# Reading an Interface Round by Round: A Minibinder Against the Toxin CcdB

The target is CcdB, the toxin of a bacterial toxin–antitoxin pair, which poisons DNA gyrase. The binder is an 87-residue helical minibinder. Every structure here is a model, and whether a substitution strengthens, weakens or preserves binding is judged by computation, not measured at the bench.

Target, toxin CcdB: MARFDVYSTPIADERRHTPFWLDVQANHLQPLTTRVILPLRRTSSRQQVTQRLNPEFEIEGTRVFADTANIATYPIALLRRPVASLKHERLAIDDALDFLFAGY

Binder, starting design: SYEKEFLANLDYFKNSKDKVEAAKVVMKLALDPYMVEFVMKYLEDKGDEEGADYFASFAALSLQKNPDLEKVAKAMDKVVKSVEAHQ

Computed backbone of the complex, before any changes:
């Protein structure tokens, strides 16, 4: 498992609105039992988003945005169904995190 | 042991008359990532892949900012039923 790996959300009932989870934890941190996750929500689910804070991607034909303000930690054991990587979108994701934490 | 604590919580939930109130109690299983890791491996080692999926949903639901206790209870009920089917 690596930073920018994308998983199917483990909550089946929430997959309609939040189909994926994005791992944003650095790869070289000490082994931990948790990972830092951004929910990836369907673009049809947003009420108000800032494009810089909420970058958009396409995963498995589904248009999603990173709900960066709802960053949270989850046990690694819940990350069971890898579906993609957003490593090629690193600059947009890193910019959203910089904006969340520092406002730049 | 983690196993005894897990099984005791399943039994408590199974026998509870008020599943929503019981969900508040058993949500503690999700607060310890070592317990979550133990339970997921325990269920997978028994071949209970459905139970593992239901427990993953239970844990994720329990860890939300404002957990939906009815959904938490429904997920735990499915865990209990899956475990019983694999005994």
């Amino acid at each position: 498992m690596a930073r920018f790996d994308v998983y199917s959300t483990p909550i089946a009932d929430e997959r309609r609105h939040t189909p994926f989870w994005l791992d944003v934890q650095a790869n070289h941190l000490q082994p931990l039992t948790t990972r830092v996750i951004l929910p990836l929500r369907r673009t049809s689910s947003r009420q108000q988003v800032t494009q810089r804070l909420n970058p958009e991607f396409e995963i498995e034909g589904t248009r999603v945005f990173a709900d960066t303000a709802n960053i949270a930690t989850y046990p690694i054991a819940l990350l069971r169904r890898p579906v993609a990587s957003l490593k090629h979108e690193r600059l947009a994701i890193d910019d959203a995190l910089d904006f969340l934490f520092a406002g730049y | 042991s983690y196993e005894k604590e897990f099984l005791a919580n399943l039994d408590y939930f199974k026998n509870s008359k008020d599943k929503v109130e019981a969900a508040k109690v058993v949500m503690k299983l999700a607060l310890d990532p070592y317990m979550v890791e133990f339970v997921m491996k325990y269920l997978e080692d028994k071949g209970d892949e459905e139970g593992a999926d239901y427990f993953a949903s239970f844990a994720a639901l329990s860890l939300q900012k404002n957990p939906d206790l009815e959904k938490v209870a429904k997920a735990m009920d499915k865990v209990v039923k899956s475990v019983e089917a694999h005994q």

## The site and the starting interface

In these notes, target residues are always introduced as the toxin's; all others belong to the binder.

The toxin's site mixes several kinds of surface. Ile11, Trp21, Tyr74, Pro75 and Leu78 offer nonpolar and aromatic area. Arg80 brings positive charge, Asp13 and Glu14 bring negative charge, and the loop around Asn70 is more polar.

The binder meets this surface mainly with helices 3 and 4. On helix 3, Pro33 and Tyr34 lie against the toxin's Thr33, Val36 rests on its Pro75 and Leu78, and Met40 covers its Ala77 and Arg80. Three acids, Glu44, Glu49 and Asp53, form salt bridges with the toxin's Arg80. On helix 4, Ala59, Ala60, Leu61 and Leu63 supply nonpolar contacts, while the side chain of Ser57 hydrogen-bonds to the toxin's backbone at Pro10. In the loop that follows, Gln64 hydrogen-bonds to the toxin's Glu14.

Each round starts from the working design, the best-ranked version so far. Try to predict each verdict before reading it.

## Round 1: Tyr34Asp and Ala60Gly

Two interface positions change together. Tyr34, on helix 3, packs against the toxin's Thr33. Ala60, on helix 4, sits against the toxin's Ile11 and Trp21.

The pair ranks better than the starting design and becomes the working design. Yet the contacts thin out: Asp34 only grazes the toxin's Thr33, Gly60 makes light contact with its Ile11, Tyr74 and Leu78, and Pro33 loses its hold on Thr33. Contact alone therefore does not explain the gain, and the two substitutions cannot be credited separately.

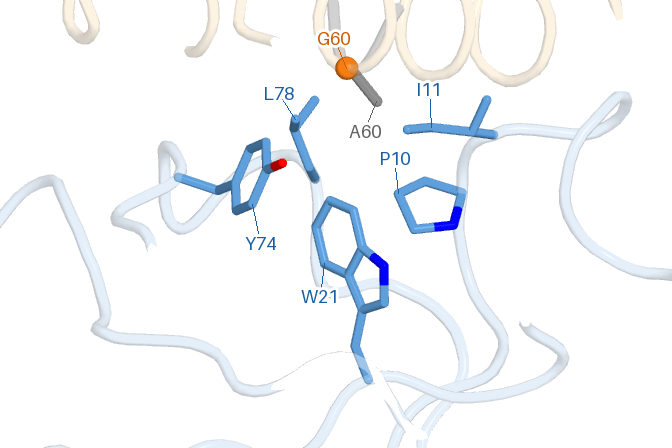
Close-up of Ala60Gly, with the old side chain in gray, the new residue in orange and the toxin's Pro10, Ile11, Trp21, Tyr74 and Leu78 in blue. These views use one predicted model apiece and draw its polar contacts as dashes; the discussion ignores those that don't recur across predictions.

## Round 2: Ala56Glu, Leu61Phe and Lys71Ala

Ala56 lightly touches the toxin's Pro10 and Leu78. Leu61, also on helix 4, packs against the toxin's Ile11. Lys71, on helix 5, lies along the toxin's Asp13, a natural partner for its positive charge.

This triple is expected to reduce affinity severely, and the working design stands. The model finds no reliable placement for the variant, so there are no new contacts to read. One plausible factor is Glu56, which puts a charge beside nonpolar toxin residues, but the round cannot divide the blame among the three.

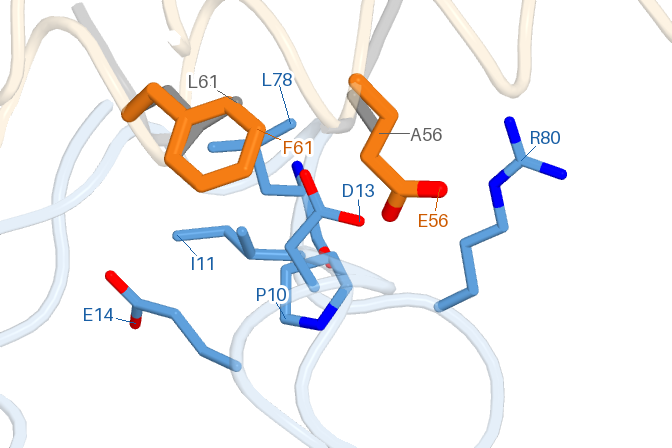
Close-up of Ala56Glu and Leu61Phe, with the toxin's Pro10, Ile11, Asp13, Glu14, Leu78 and Arg80.

## Round 3: Glu37Leu and Gly60Tyr

Glu37, on helix 3, makes slight contact with the toxin's Thr33 and Ala77. Gly60, introduced in Round 1, lies lightly against the toxin's Ile11, Tyr74 and Leu78. The round replaces an acid with a nonpolar residue and the smallest residue with a large aromatic one.

The result ranks far worse, and neither substitution is kept. Again the variant has no dependable modelled pose. The bulk of Tyr60 may be too much for a spot where glycine sits close to the toxin, though Glu37Leu could share the responsibility.

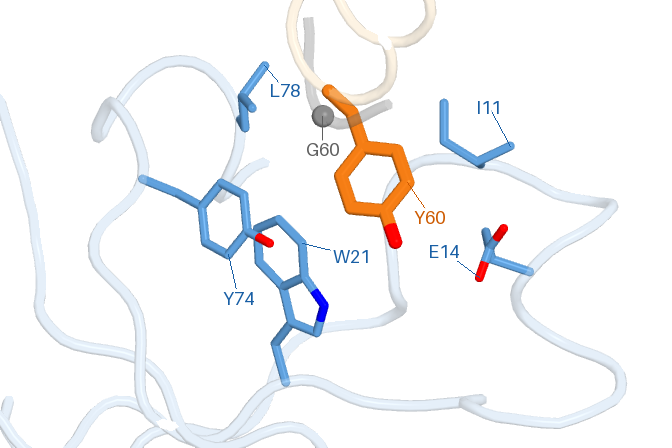
Close-up of Gly60Tyr, with the toxin's Ile11, Glu14, Trp21, Tyr74 and Leu78.

## Round 4: Ala52Ser

A single substitution on helix 4 adds one hydroxyl group. Ala52 sits at the edge of the interface, just reaching the toxin's Arg80.

The serine version ranks better, and Ser52 is carried forward. Its contacts give no obvious reason: Ser52 has no lasting contact with the toxin, and the nearby Glu49 loses its salt bridge with the toxin's Arg80. The gain belongs to this substitution, but its cause stays open.

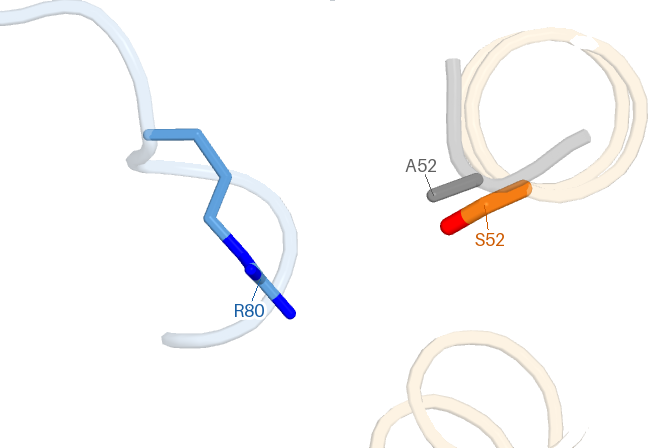
Close-up of Ala52Ser, with the toxin's Arg80.

## Round 5: Asp11Glu

Asp11 is on helix 1, away from the toxin, and has no lasting contact with it. Glutamate keeps the negative charge and lengthens the side chain.

Predicted affinity is essentially unchanged, so the working design keeps Asp11. Glu11 does not reach the toxin either, which fits a conservative exchange outside the interface.

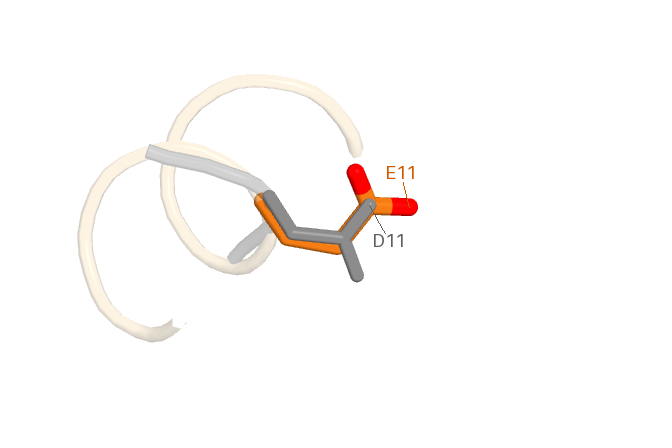
Close-up of Asp11Glu, with no toxin residue close enough to be drawn.

## Round 6: Met40Ala and Gln64Asp

Met40, on helix 3, packs against the toxin's Ala77 and Arg80. Gln64, in the loop after helix 4, hydrogen-bonds to the toxin's Glu14. One substitution shortens a nonpolar side chain; the other turns a neutral one into an acid.

Together they are expected to reduce affinity by a wide margin, and both are dropped. No trustworthy pose emerges for the variant. A likely contributor is charge, since Asp64 would place a second negative group near the toxin's Glu14, but the loss of Met40's bulk is an equally open explanation.

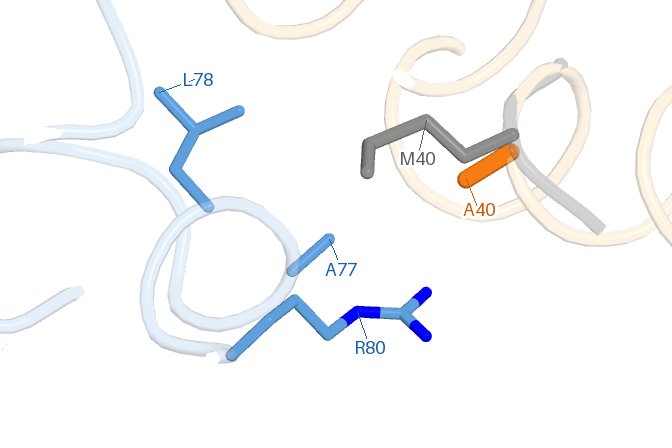
Close-up of Met40Ala, the variant laid onto the earlier design's pose, with the toxin's Ala77, Leu78 and Arg80.

## Round 7: Ala23Val, Met35Gln and Lys65Pro

Ala23 on helix 2 and Met35 on helix 3 have no steady contact with the toxin. Lys65, in the loop after helix 4, does: its side chain hydrogen-bonds to the toxin's backbone at Ala69.

The triple is expected to enhance affinity, and all three substitutions enter the working design. Val23 and Gln35 remain clear of the toxin. Pro65 gives up the hydrogen bond and packs against the toxin's Asn70 and Ala72 instead. That new packing may help, but the gain belongs to the set until position 65 is tested alone.

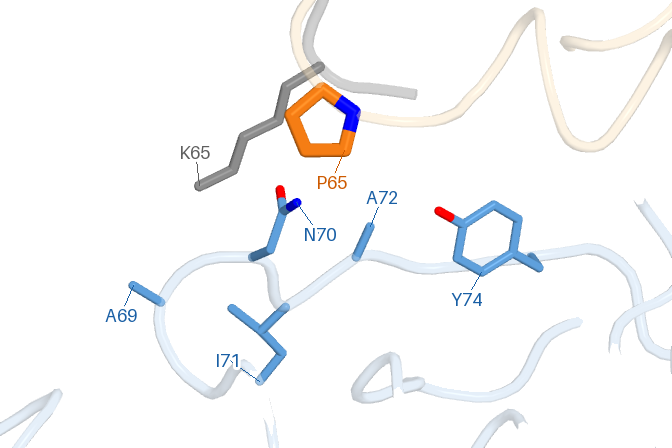
Close-up of Lys65Pro, with the toxin's Ala69, Asn70, Ile71, Ala72 and Tyr74.

## Round 8: Ser57Asp and Leu63Ala

Both residues are on helix 4. The side chain of Ser57 now hydrogen-bonds to the toxin's backbone at Pro10 and Ala12. Leu63 packs against the toxin's Tyr74 and Pro75.

This pair ranks far worse, leaving the working design as it was. The model cannot place the variant with confidence. Alanine offers less nonpolar surface than leucine, a reasonable suspect, but Ser57Asp also changes a hydrogen-bonding residue into a charged one.

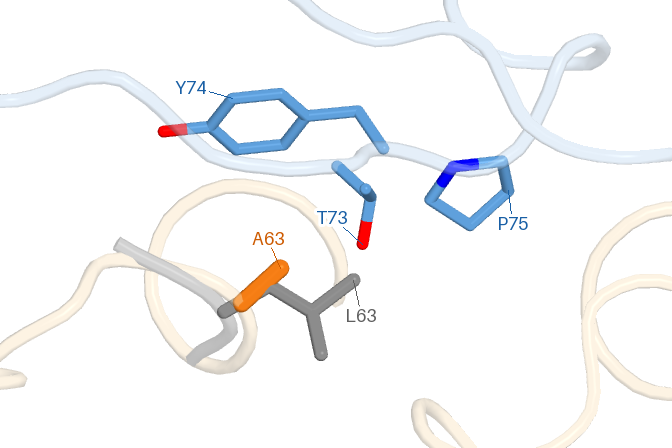
Close-up of Leu63Ala, with the toxin's Thr73, Tyr74 and Pro75.

## Round 9: Asp45Ser

Asp45 is on helix 3, next to the salt-bridging Glu44, but has no steady contact of its own. Serine removes its charge.

The variant ranks level with the working design, which is retained. Ser45 stays away from the toxin. Elsewhere, Pro65 loses its packing on the toxin's Asn70, so that one contact can apparently vanish without a visible penalty.

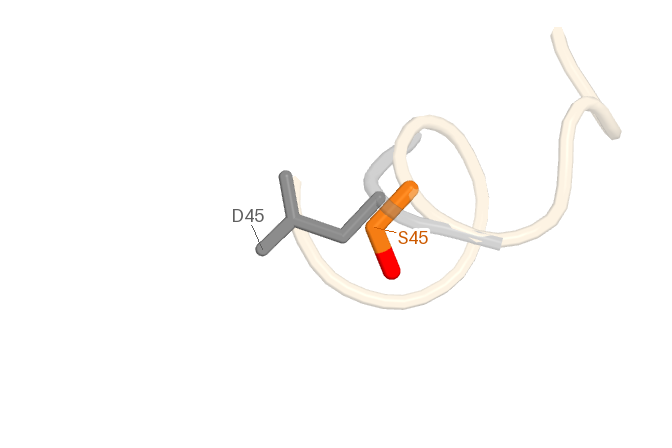
Close-up of Asp45Ser, with no toxin residue close enough to be drawn.

## Round 10: Asp32Asn and Met76Phe

Asp32 is in the loop before helix 3, and Met76 is on helix 5. Neither touches the toxin steadily. The first substitution removes a charge; the second installs an aromatic ring.

No meaningful change in affinity is expected, and neither is adopted. Asn32 and Phe76 also stay out of contact, consistent with positions that do little at the interface.

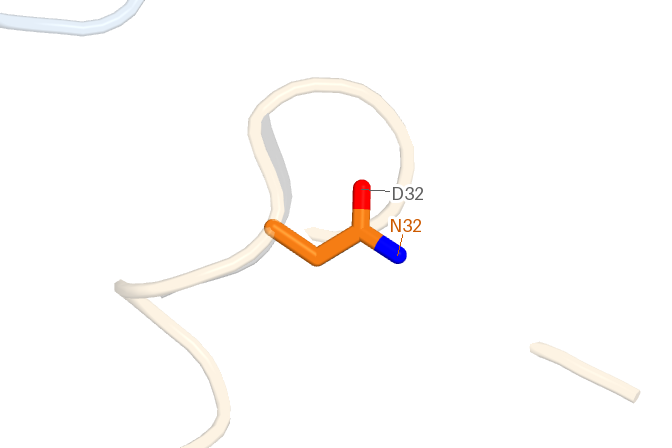
Close-up of Asp32Asn, with no toxin residue close enough to be drawn.

## Round 11: Lys4Glu and Met27Arg

Lys4 on helix 1 and Met27 on helix 2 both lie outside the contact surface. One substitution reverses a charge, and the other adds one.

Even so, the pair ranks about equal to the working design, which carries on unaltered. Neither new side chain gains a steady contact. Distance from the toxin probably mutes these changes.

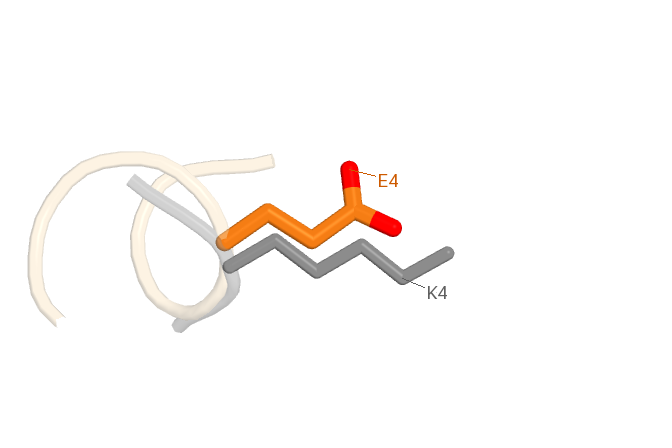
Close-up of Lys4Glu, with no toxin residue close enough to be drawn.

## Round 12: Pro65Met

Here position 65 is tested by itself. Pro65 packs against the toxin's Asn70 and Ala72; methionine is also nonpolar, but longer and more flexible.

The substitution ranks far worse, and Pro65 stays. Met65 makes no steady contact with the toxin, so both packing partners are lost. Nonpolar character alone is evidently not enough here; proline's compact, rigid shape may matter.

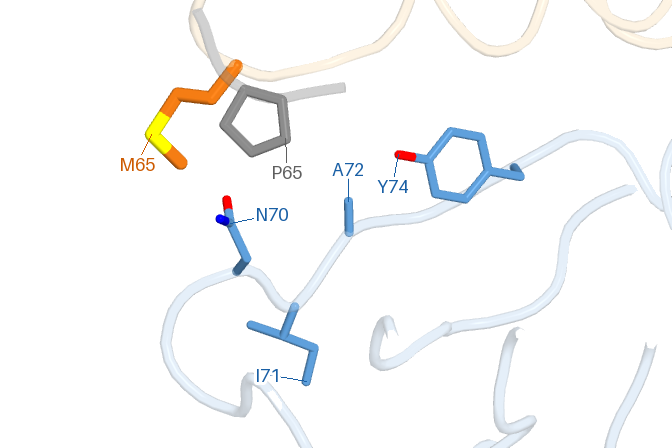
Close-up of Pro65Met, with the toxin's Asn70, Ile71, Ala72 and Tyr74.

## Round 13: Ser16Ala and Ser52Ala

Ser16 is in the loop after helix 1, without steady toxin contact. Ser52, from Round 4, is listed this time as just brushing the toxin's Arg80. Both lose a hydroxyl group.

A large drop in affinity is expected, so both serines remain. Ala52 still brushes the toxin's Arg80, and Glu49 even regains its salt bridge there, but Pro65 loses its packing on the toxin's Asn70 and Ala72. That loss may contribute. The direction agrees with Round 4, although Ser16Ala prevents a clean attribution.

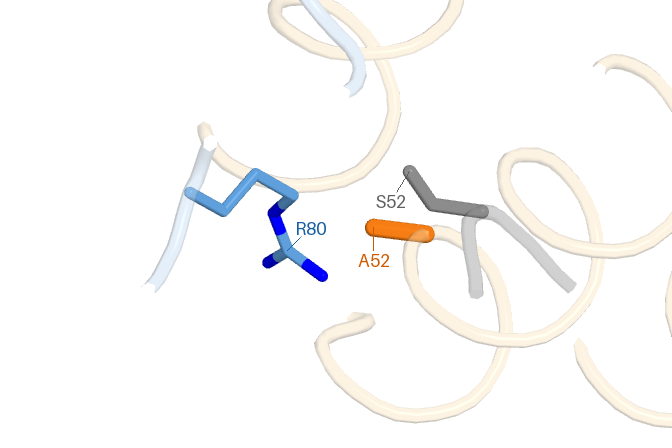
Close-up of Ser52Ala, with the toxin's Arg80.

## Round 14: Asn9Ser

Asn9 is on helix 1 and has no steady contact with the toxin. Serine is smaller but still polar.

Affinity is predicted to hold steady, and Asn9 is left in place. Ser9 makes no steady contact either, as expected for a polar-to-polar exchange away from the site.

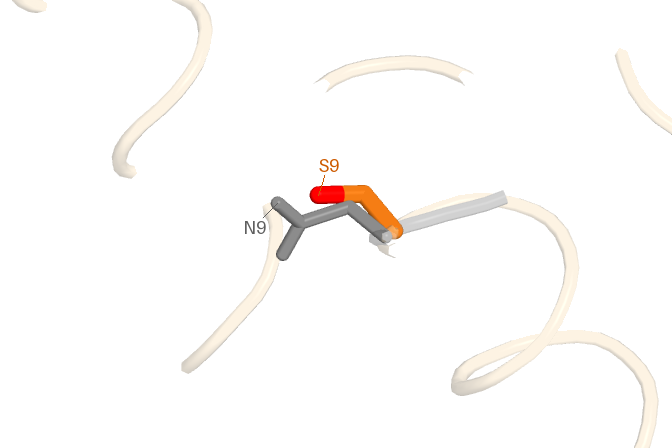
Close-up of Asn9Ser, with no toxin residue close enough to be drawn.

## Round 15: Leu63Ala

This substitution appeared in Round 8 alongside Ser57Asp; now it stands alone. Leu63 packs against the toxin's Tyr74 and Pro75.

By itself it still ranks far worse, and the working design keeps Leu63. Ala63 holds on to the toxin's Tyr74 but loses Pro75. Gln64 gains packing on Tyr74, while Pro65 loses Asn70. The likely reason is the smaller nonpolar surface of alanine, which Gln64's new contact does not make up for.

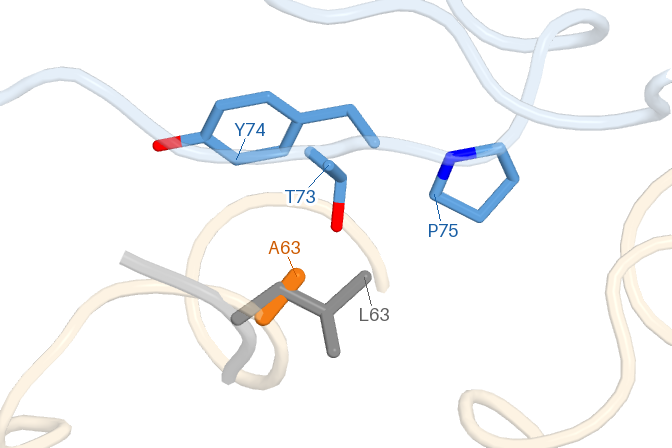
Close-up of Leu63Ala, with the toxin's Thr73, Tyr74 and Pro75.

## Round 16: Met40Pro

Position 40 returns, this time without a partner. Met40 now packs against the toxin's Ala77, Leu78 and Arg80 from within helix 3.

Proline is expected to reduce affinity drastically and is rejected. The variant has no reliable modelled pose. Proline is generally disruptive inside a helix, and it also lacks methionine's length; either could be at work.

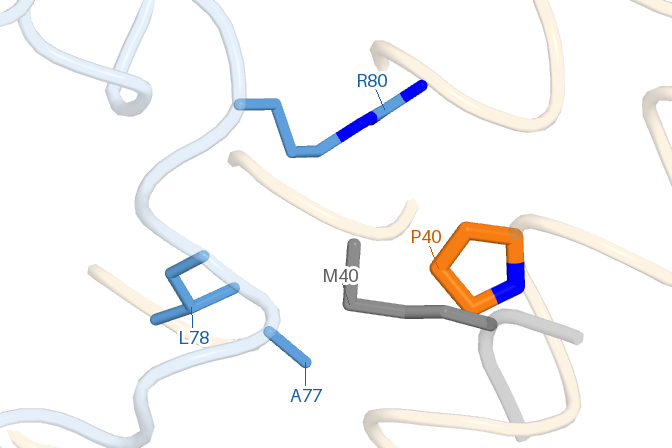
Close-up of Met40Pro, with the toxin's Ala77, Leu78 and Arg80.

## Round 17: Asp11Glu, Met27Arg and Val39Ile

Asp11 and Met27 have both been varied before. Val39, on helix 3, is new. None of the three has steady contact with the toxin.

The combination ranks on a par with the working design, and none of it is taken up. All three new side chains remain out of contact, in line with the earlier rounds at positions 11 and 27.

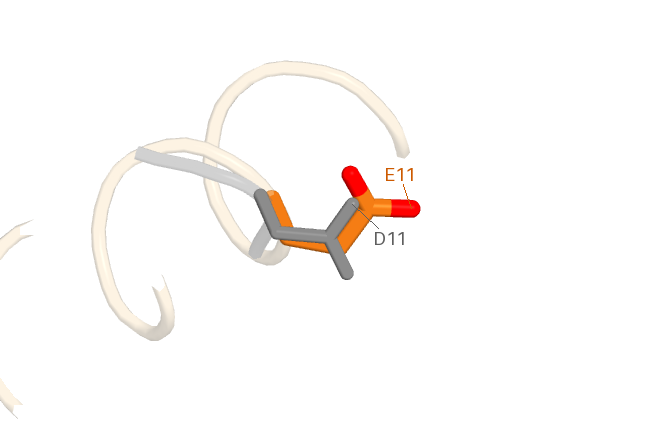
Close-up of Asp11Glu, with no toxin residue close enough to be drawn.

## Round 18: Asp34Trp

Asp34, from Round 1, only grazes the toxin's Thr33. Tryptophan exchanges a small acid for the largest aromatic side chain.

The variant ranks worse, a plain loss rather than a collapse, and Asp34 is retained. Trp34 does pack against the toxin's Thr33, so more contact does not bring better predicted binding. A large aromatic surface may suit this polar neighbor poorly.

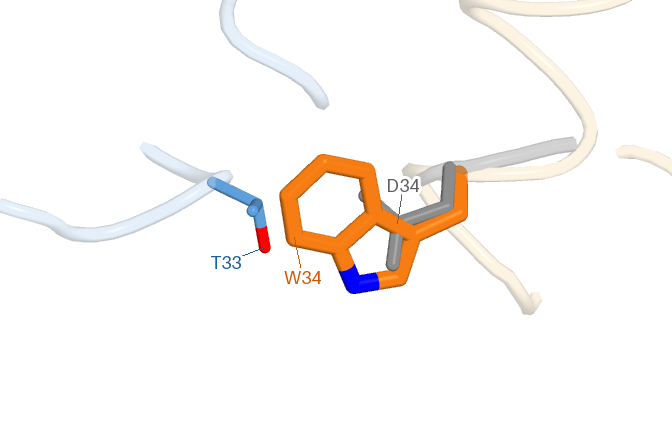
Close-up of Asp34Trp, with the toxin's Thr33.

## The final design

The best-ranked design is the working design as it stood after Round 7. It carries Tyr34Asp, Ala60Gly, Ala52Ser, Ala23Val, Met35Gln and Lys65Pro, and it is predicted to bind far better than the starting design.

Binder, final design: SYEKEFLANLDYFKNSKDKVEAVKVVMKLALDPDQVEFVMKYLEDKGDEEGSDYFASFAGLSLQPNPDLEKVAKAMDKVVKSVEAHQ

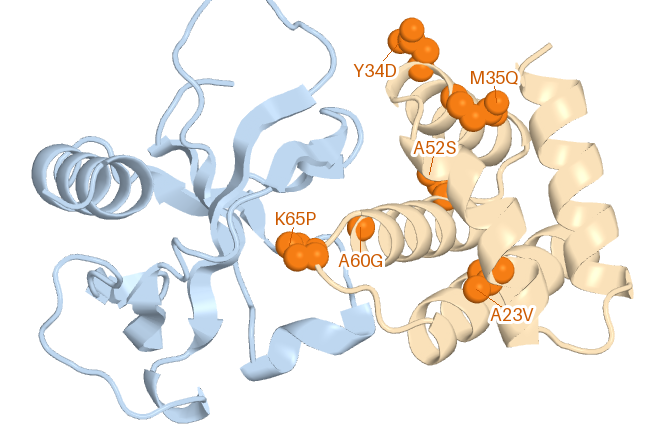
The whole final complex, with the toxin in pale blue, the binder in pale orange and the side chains that differ from the start as orange spheres.

## What this target wants from a binder

The predictions favor well-fitted nonpolar side chains at a few key positions. Leu63 should stay large enough to cover the toxin's Tyr74 and Pro75, since alanine fails there even alone. Met40 serves the toxin's Ala77, Leu78 and Arg80; proline fails alone, and alanine fails in company with Gln64Asp. At position 65, proline against the toxin's Asn70 and Ala72 clearly outranks methionine, while its advantage over lysine is known only from a combined round.

Small or polar residues are favored elsewhere. Serine beats alanine at position 52 for reasons the contacts do not show. Aspartate beats tryptophan at position 34, and probably tyrosine too. Position 60 appears to want something small, though both rounds there included a second substitution. Ser57 and Gln64 are sensible to keep for their hydrogen bonds, but neither has been tested alone.

The toxin's Arg80 invites acids, and Glu44 and Asp53 meet it in the final model. Neither was varied, so their importance is inferred from charge. Glu49's salt bridge comes and goes without tracking the ranking.

Avoid trimming Leu63, putting proline at 40, or adding aromatic bulk at 34 merely to gain contact. Be wary, too, of new acids near the toxin's Glu14. Positions 9, 11 and 45, away from the toxin, tolerate the single substitutions tried, and offer little leverage for improving predicted affinity.